Interviewer: The target is YbaQ, a putative bacterial HTH-type transcriptional regulator: MSETDTRVSHPGLILKASFMDPLGISINRLARLIHVPPNRISAIVNGKRAITADTALRLERFFGIAAKNWMHLQADYDLDVERRESWLKIAASITPGNKKA

The starting antibody Fv is: VH: QVQLVQSGAEVKKPGASVKVSCRASGYTLTDQFISWVRQAPGQGLEWMGWILRKDDDPDYSQKLQGRVTMTTDTSTNTVYMELRTLQSDDTAVYYCARLNGFFGFSDSDEGGAVWGQGTTVTVSS VL: DVVMTQSPLSLPVTLGQPASISCRSSQSLQMYFGITLLNWFQQGPGQSPRRLIYKAKNRDSGVPDRFSGSGSGTDFTLKISRVEAEDVGVYYCMQAFKMRLTFGGGTKVEIK

Structure prediction before any mutation:
Amino acid sequence: MSETDTRVSHPGLILKASFMDPLGISINRLARLIHVPPNRISAIVNGKRAITADTALRLERFFGIAAKNWMHLQADYDLDVERRESWLKIAASITPGNKKA
Amino acid sequence: QVQLVQSGAEVKKPGASVKVSCRASGYTLTDQFISWVRQAPGQGLEWMGWILRKDDDPDYSQKLQGRVTMTTDTSTNTVYMELRTLQSDDTAVYYCARLNGFFGFSDSDEGGAVWGQGTTVTVSS
Amino acid sequence: DVVMTQSPLSLPVTLGQPASISCRSSQSLQMYFGITLLNWFQQGPGQSPRRLIYKAKNRDSGVPDRFSGSGSGTDFTLKISRVEAEDVGVYYCMQAFKMRLTFGGGTKVEIK
């Protein structure tokens, strides 16, 4: 049984598509409202910058959604990317701890 | 004790404008949206729009776009709603409200939702 | 805009008996993270509205536990387990999913 390869979305895409767009909140407006440079929000929503704990707390204050939700999305994304890019190398170089020498 | 105190009742002719004030008492308004909601006699609640005091960047209902302006005066801790080109069906009680959390997302509560006492605006010939 | 439809329009109840109010939205109010953006408000006679329930099921501060909210997606219910005289008034649901917020038409609760 073959599965379609489904990538984990960057949390910035979720911020844009699921929060900013439905609420009519632009990059510049969100940046003003949470007191960060517009380039930070732009980089996040374009998938070029991680949502850090500082940004997550500002988003919590503004949207009222616990910051840990953003951090979990970011962690899932980071693992997905690293697995796709590095897993073969990582697995080839490390013997599972339950194997005999 | 946090209160939103609105200006008094108004009687207007068709075609005129009205400007209703909403002043926070007992607490300085912070980075939270103030909504305006109106209620015609015997009718339900109609959301008119909201404004964030700090950023002064209002959003209006589609029905009222072009006729309504919302502004703030931070020196007096007051928000204003102006409705222009009044018609008889604009007769209503007009409320300002501080909702707890943005759009109801918030898991935290700093005093709950706060509504003004309402301002009756009567538009008659 | 999201259309909110309430039923019944009028709800006469006997003191001490349960009451149930329905609200349906024209589109899903489910947000990311499992959040449902539906609020319930109560307006007593001659009074300003007050919020009872936020995010479909969470009671606001100071709201008695006889009030409960349930539902997801497009169908929502407000229940009063034992109606008291102070519960008389009009109840409104409101969606906060789209920027242009919309209210239901209201349900008038009366003691019969």

How does it sit?

Designer: All structures and outcomes here are computed estimates, with nothing measured. Numbering is sequential along each chain. Heavy-chain Phe102, Phe103 and Phe105 cover a hydrophobic patch formed by the target's Phe19, Leu23, Phe63 and Ile65. Light-chain CDR-L1 extends that coverage toward the target's Trp70 and Leu73, while heavy-chain Asp59 forms a salt bridge with target Arg29.

Interviewer: The first candidate is heavy-chain D55S, where the aspartate only grazes target Arg32. What happens?

Designer: Predicted affinity falls. Serine hydrogen-bonds to that arginine, but heavy-chain Phe105 loses target Ile65. Removing a negative charge near arginines may also cost something.

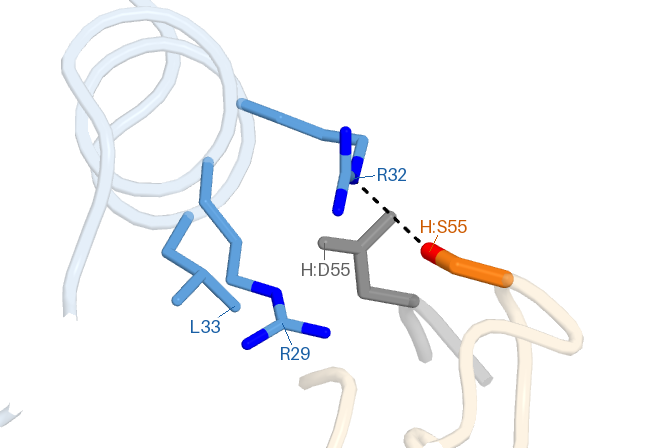
Heavy-chain D55S near target Arg29, Arg32 and Leu33, with the old side chain gray, the new one orange and the target blue. The close-ups each come from a single predicted structure, whose polar contacts are dashed; the text counts only contacts that most of the models share.

Interviewer: What about light-chain F33R? That phenylalanine lies against the target's Phe19, Ile65, Asn69, Trp70 and Leu73.

Designer: Computed binding goes down sharply, and no reliable pose emerges. This mostly hydrophobic pocket probably cannot accommodate a charge.

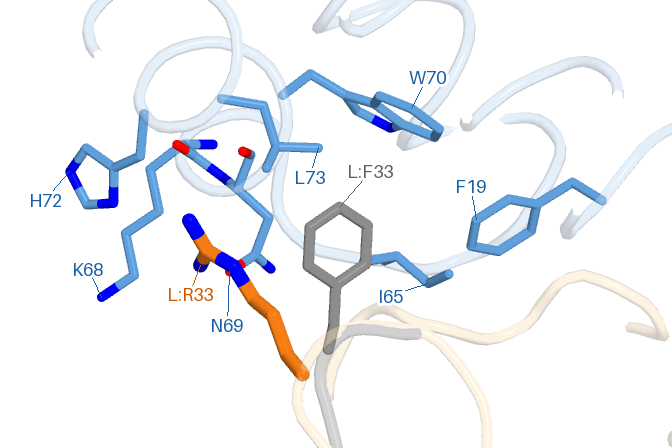
Light-chain F33R, overlaid on the earlier pose, with target Phe19, Ile65, Trp70 and Leu73.

Interviewer: And heavy-chain D55R, F102M and F103M together? The aspartate is close to target Arg32, and the rings touch target Phe63 and Leu23, respectively.

Designer: Predicted affinity is far lower, with no dependable placement. Charge repulsion and the loss of two rings are both plausible causes.

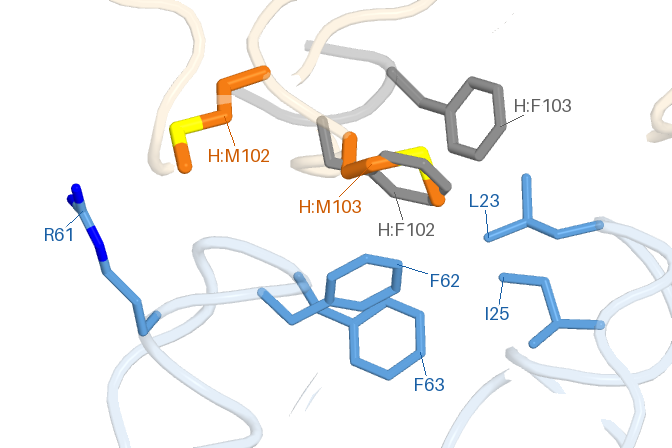
Heavy-chain F102M and F103M beside target Leu23, Phe62 and Phe63.

Interviewer: Next come heavy-chain F102I and light-chain M99L and L101F. Phe102 touches target Phe63, Met99 touches target Leu23, and Leu101 has no stable contact.

Designer: Predicted affinity rises, and all three mutations are carried into the running best. Heavy-chain Ile102 nestles against the target's Leu23, Phe62 and Phe63, with a backbone hydrogen bond to Phe62. Light-chain Leu99 and Phe101 both touch target Leu23, and Leu99 makes a backbone hydrogen bond with target Pro22. Heavy-chain Arg53 also engages the target's Arg32 backbone, Leu33 and His35. Closer hydrophobic fit probably helps, though no single mutation can take the credit.

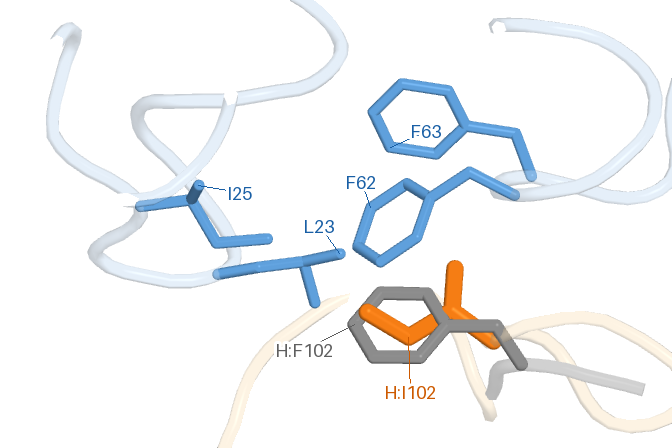
Heavy-chain F102I among target Leu23, Ile25, Phe62 and Phe63.

Interviewer: From there, what do heavy-chain D56A, I102L and D107E do? Asp56 pairs with target Arg29 and Arg32, Ile102 holds the contacts you just described, and Asp107 hydrogen-bonds to the target backbone at Gly64 and Ala66.

Designer: Computed binding goes down. The pose shifts, and none of the replacements keeps a steady contact. Alanine cannot form salt bridges, and the two conservative swaps may disturb the loop's fit.

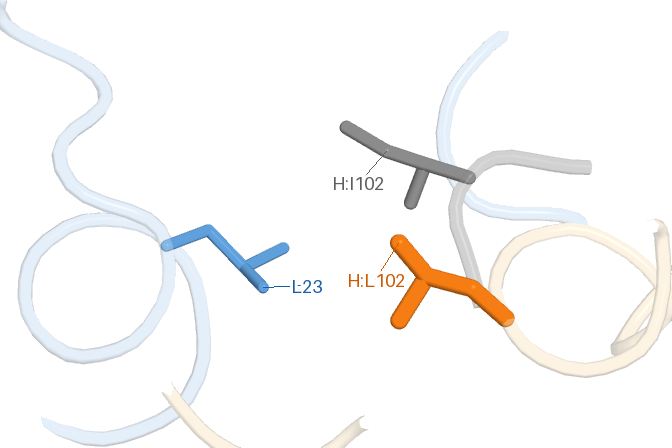
Heavy-chain I102L near target Leu23, with the old binder overlaid on the new pose.

Interviewer: How about heavy-chain F103R with light-chain F97Y and K98N? Phe103 now contacts the target's Phe19, Leu23, Phe63 and Ile65, while the other two brush target Pro22.

Designer: Predicted affinity falls steeply, leaving no trustworthy pose. Arginine in the hydrophobic patch is a likely culprit, but the light-chain mutations may contribute.

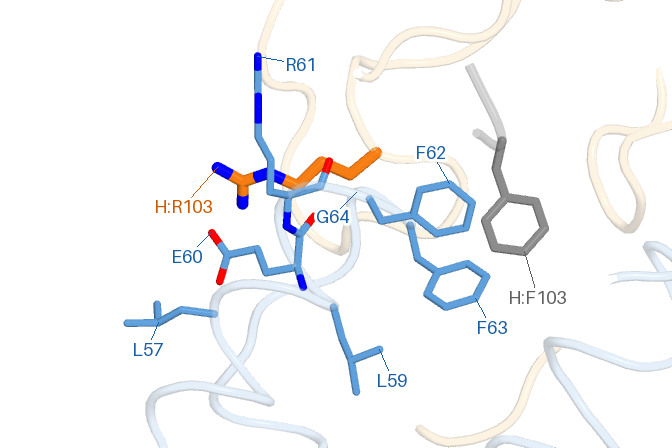
Heavy-chain F103R, overlaid on the earlier pose, near target Arg61, Phe62 and Phe63.

Interviewer: Suppose we combine heavy-chain F103K and S108G with light-chain F33E. Both rings lie on target Phe19 and its neighbours, and the serine hydrogen-bonds to target Glu60.

Designer: Computed binding goes far down, and the complex cannot be placed with confidence. Burying two charges is probably costly, and glycine has no hydroxyl to offer the glutamate.

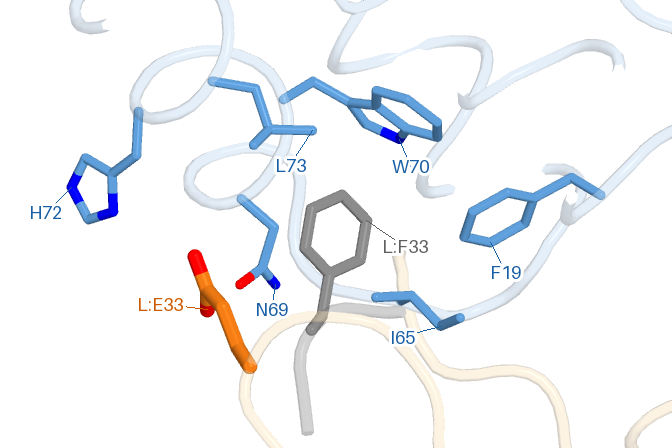
Light-chain F33E, overlaid on the earlier pose, with target Phe19, Asn69, Trp70 and Leu73.

Interviewer: And light-chain F33V alone, replacing the ring against the target's Phe19, Asn69, Trp70 and Leu73?

Designer: Predicted affinity is much lower, again without a reliable pose. Hydrophobicity alone seems insufficient: taken with the charged variants, this suggests the pocket needs a large nonpolar ring.

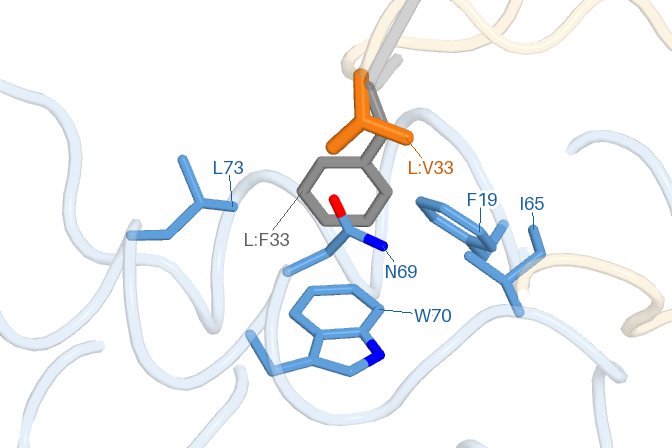
Light-chain F33V, overlaid on the earlier pose, facing target Phe19, Trp70 and Leu73.

Interviewer: Another candidate has heavy-chain L52A, D56G and F105W. Leu52 touches target Leu33 and Phe62, Asp56 bridges to target Arg29 and Arg32, and Phe105 rests on target Gly64 and Ile65.

Designer: Predicted affinity falls. Tryptophan keeps the same partners, but alanine hardly reaches target Leu33, glycine makes no lasting contact, and heavy-chain Arg53 lets go. Heavy-chain Asp57 takes over both salt bridges, apparently without making up for the losses.

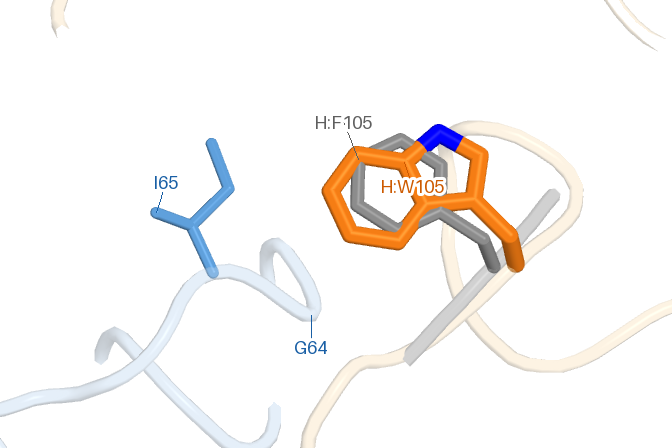
Heavy-chain F105W beside target Gly64 and Ile65.

Interviewer: What of light-chain M31K, where methionine leans on target Phe19?

Designer: Computed binding goes down. Lysine trades that contact for target Ser18, hydrogen-bonding to its backbone, and several heavy-chain contacts disappear. Nonpolar cover for the aromatic ring seems worth more than the new bond.

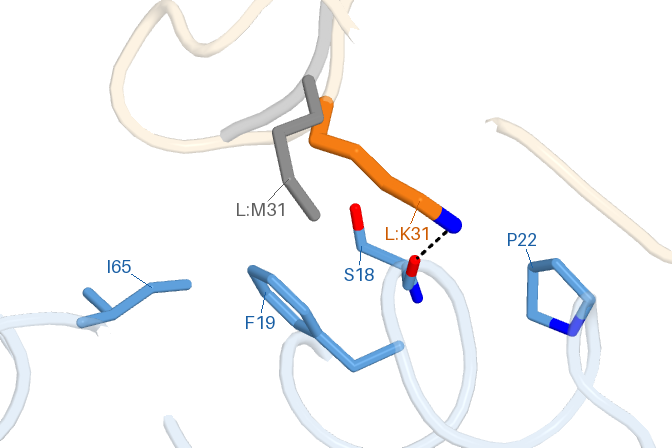
Light-chain M31K near target Ser18, Phe19 and Pro22.

Interviewer: Heavy-chain Pro58 has no consistent target contact. What does P58K do?

Designer: Predicted affinity is far lower. Lysine only skims target Arg29, while heavy-chain Leu52 and Arg53 lose contacts. Proline may hold CDR-H2 in shape, and a positive charge may be unwelcome beside the target's arginines.

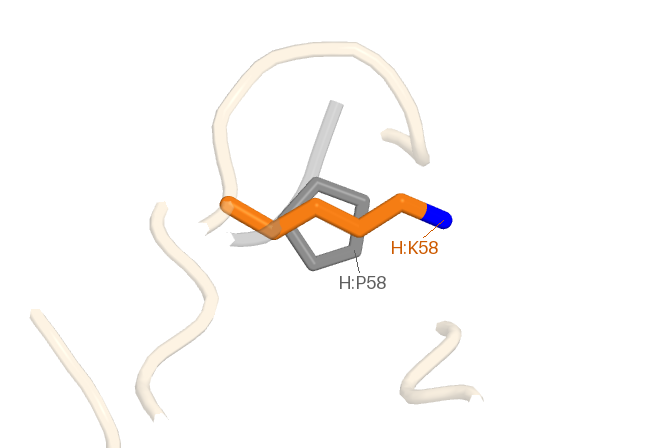
Heavy-chain P58K, with the old binder overlaid on the new pose and no target residue close enough to draw.

Interviewer: Now take heavy-chain D109E with light-chain I35L and L99V. The originals contact the target at Arg61, at Ile65, and at Pro22 and Leu23, respectively.

Designer: Predicted affinity falls. Both light-chain replacements retain their partners, but glutamate loses the aspartate's salt bridge, and heavy-chain Arg53 and Ile102 lose hydrogen bonds. Side-chain length may matter even when charge is preserved, though the mutations' effects cannot be separated.

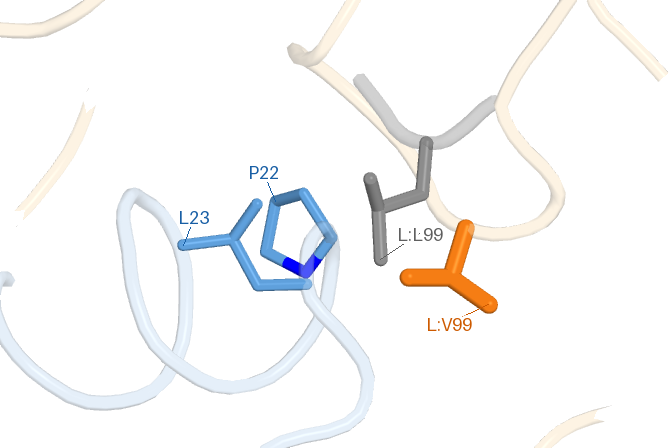
Light-chain L99V against target Pro22 and Leu23.

Interviewer: What about heavy-chain F103M by itself, changing the ring that spans the target's Phe19, Leu23, Phe63 and Ile65?

Designer: Computed binding goes down. Methionine keeps only target Leu23. A broad ring probably ties this patch together better than a flexible chain, which also fits the arginine and lysine candidates.

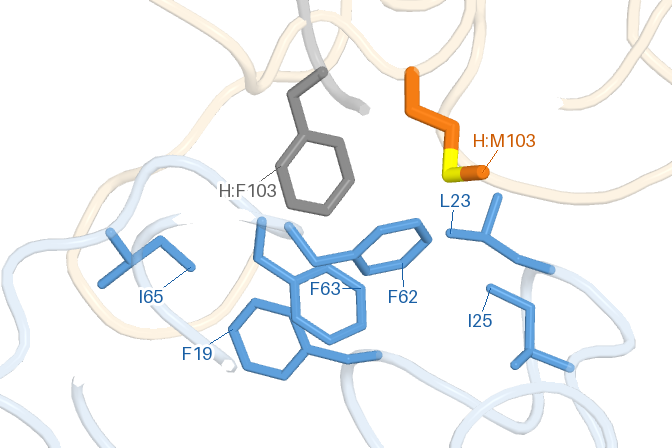
Heavy-chain F103M among target Phe19, Leu23, Phe63 and Ile65.

Interviewer: And heavy-chain D31R, where the aspartate just reaches target Arg61?

Designer: Predicted affinity is lower. Two positive charges now sit close together and probably repel. Heavy-chain Leu52 and Arg53 also lose contacts.

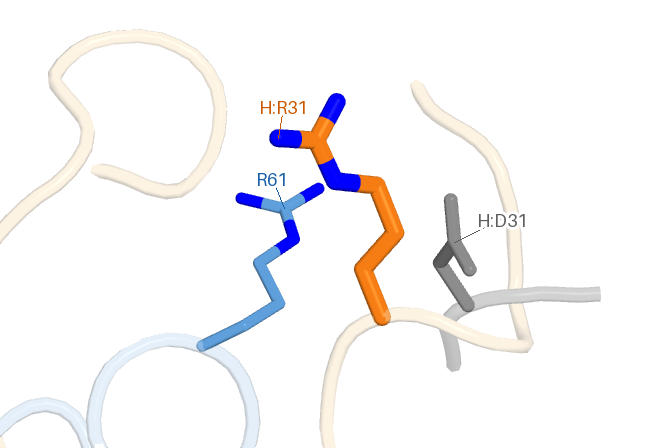
Heavy-chain D31R near target Arg61, with the old binder overlaid on the new pose.

Interviewer: Light-chain Lys98 makes only glancing contact with target Pro22. How does K98S fare?

Designer: Computed binding goes down dramatically, with no credible pose. So light a contact does not explain that result.

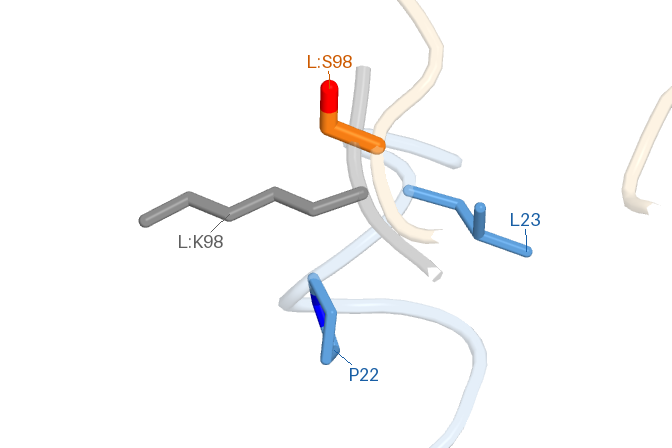
Light-chain K98S near target Pro22 and Leu23.

Interviewer: What about light-chain Y32P? The tyrosine rests on the target's Ile14, Phe19 and Leu73.

Designer: Predicted affinity is higher, so this mutation joins the running best. Proline keeps the target's Ile14 and Phe19 and exchanges Leu73 for Ser18. Its compact ring may fit well here and steady the loop bearing light-chain Phe33.

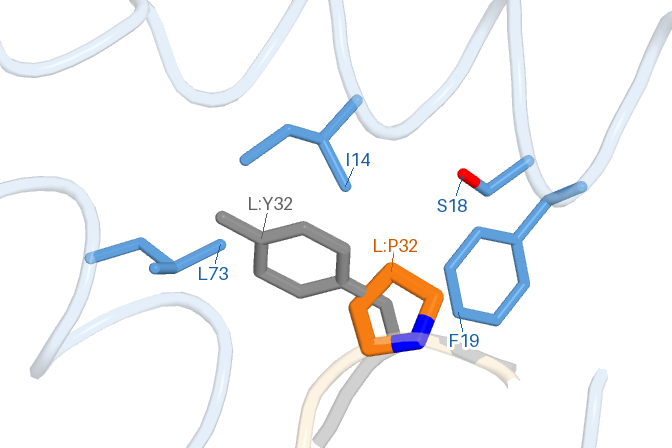
Light-chain Y32P with target Ile14, Ser18, Phe19 and Leu73.

Interviewer: On that background, consider heavy-chain D55S, P58K and S108K. Asp55 and Pro58 lack stable contacts, while Ser108 hydrogen-bonds to target Glu60.

Designer: Predicted affinity falls heavily, and no convincing pose remains. The first two mutations each lower computed binding alone in earlier candidates, so we cannot tell whether lysine suits the glutamate.

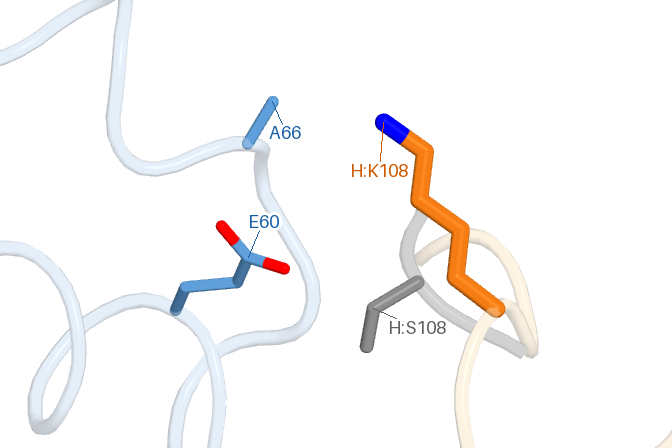
Heavy-chain S108K, overlaid on the earlier pose, near target Glu60 and Ala66.

Interviewer: Which design comes out best overall?

Designer: The one carrying heavy-chain F102I and light-chain Y32P, M99L and L101F: VH: QVQLVQSGAEVKKPGASVKVSCRASGYTLTDQFISWVRQAPGQGLEWMGWILRKDDDPDYSQKLQGRVTMTTDTSTNTVYMELRTLQSDDTAVYYCARLNGIFGFSDSDEGGAVWGQGTTVTVSS VL: DVVMTQSPLSLPVTLGQPASISCRSSQSLQMPFGITLLNWFQQGPGQSPRRLIYKAKNRDSGVPDRFSGSGSGTDFTLKISRVEAEDVGVYYCMQAFKLRFTFGGGTKVEIK

Its predicted affinity is far higher than the starting design's, although confidence in the modelled interface is only moderate.

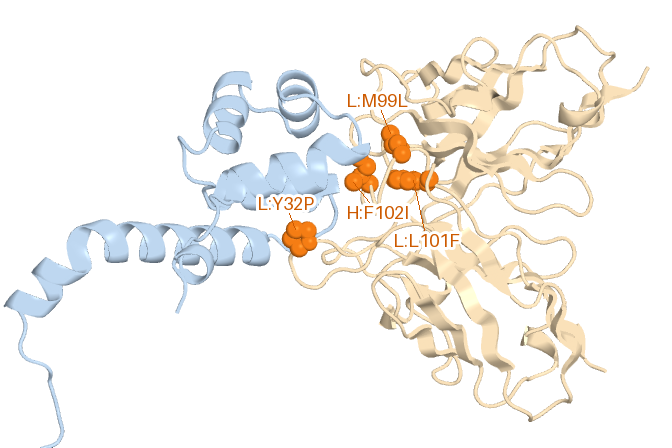
The final complex, with the target pale blue, the binder pale orange and side chains that differ from the start as orange spheres.

Interviewer: So what does this target want from a binder?

Designer: The predictions favor close nonpolar coverage of the target's Phe19, Leu23, Phe62, Phe63 and Ile65. That means phenylalanines at light-chain 33 and heavy-chain 103, with methionine and proline at light-chain 31 and 32. Heavy-chain Ile102 and light-chain Leu99 and Phe101 are favored as a group around target Leu23.

At the rim, they favor heavy-chain Asp56 and Asp59 facing target Arg29, heavy-chain Leu52 and Arg53 around target Leu33, and hydrogen bonds from heavy-chain Asp107 and Ser108. They argue against charges in the hydrophobic patch, smaller replacements for the two key rings, and new positive charges near the target's arginines. They also favor keeping heavy-chain Pro58 and light-chain Lys98, despite how little either touches the target.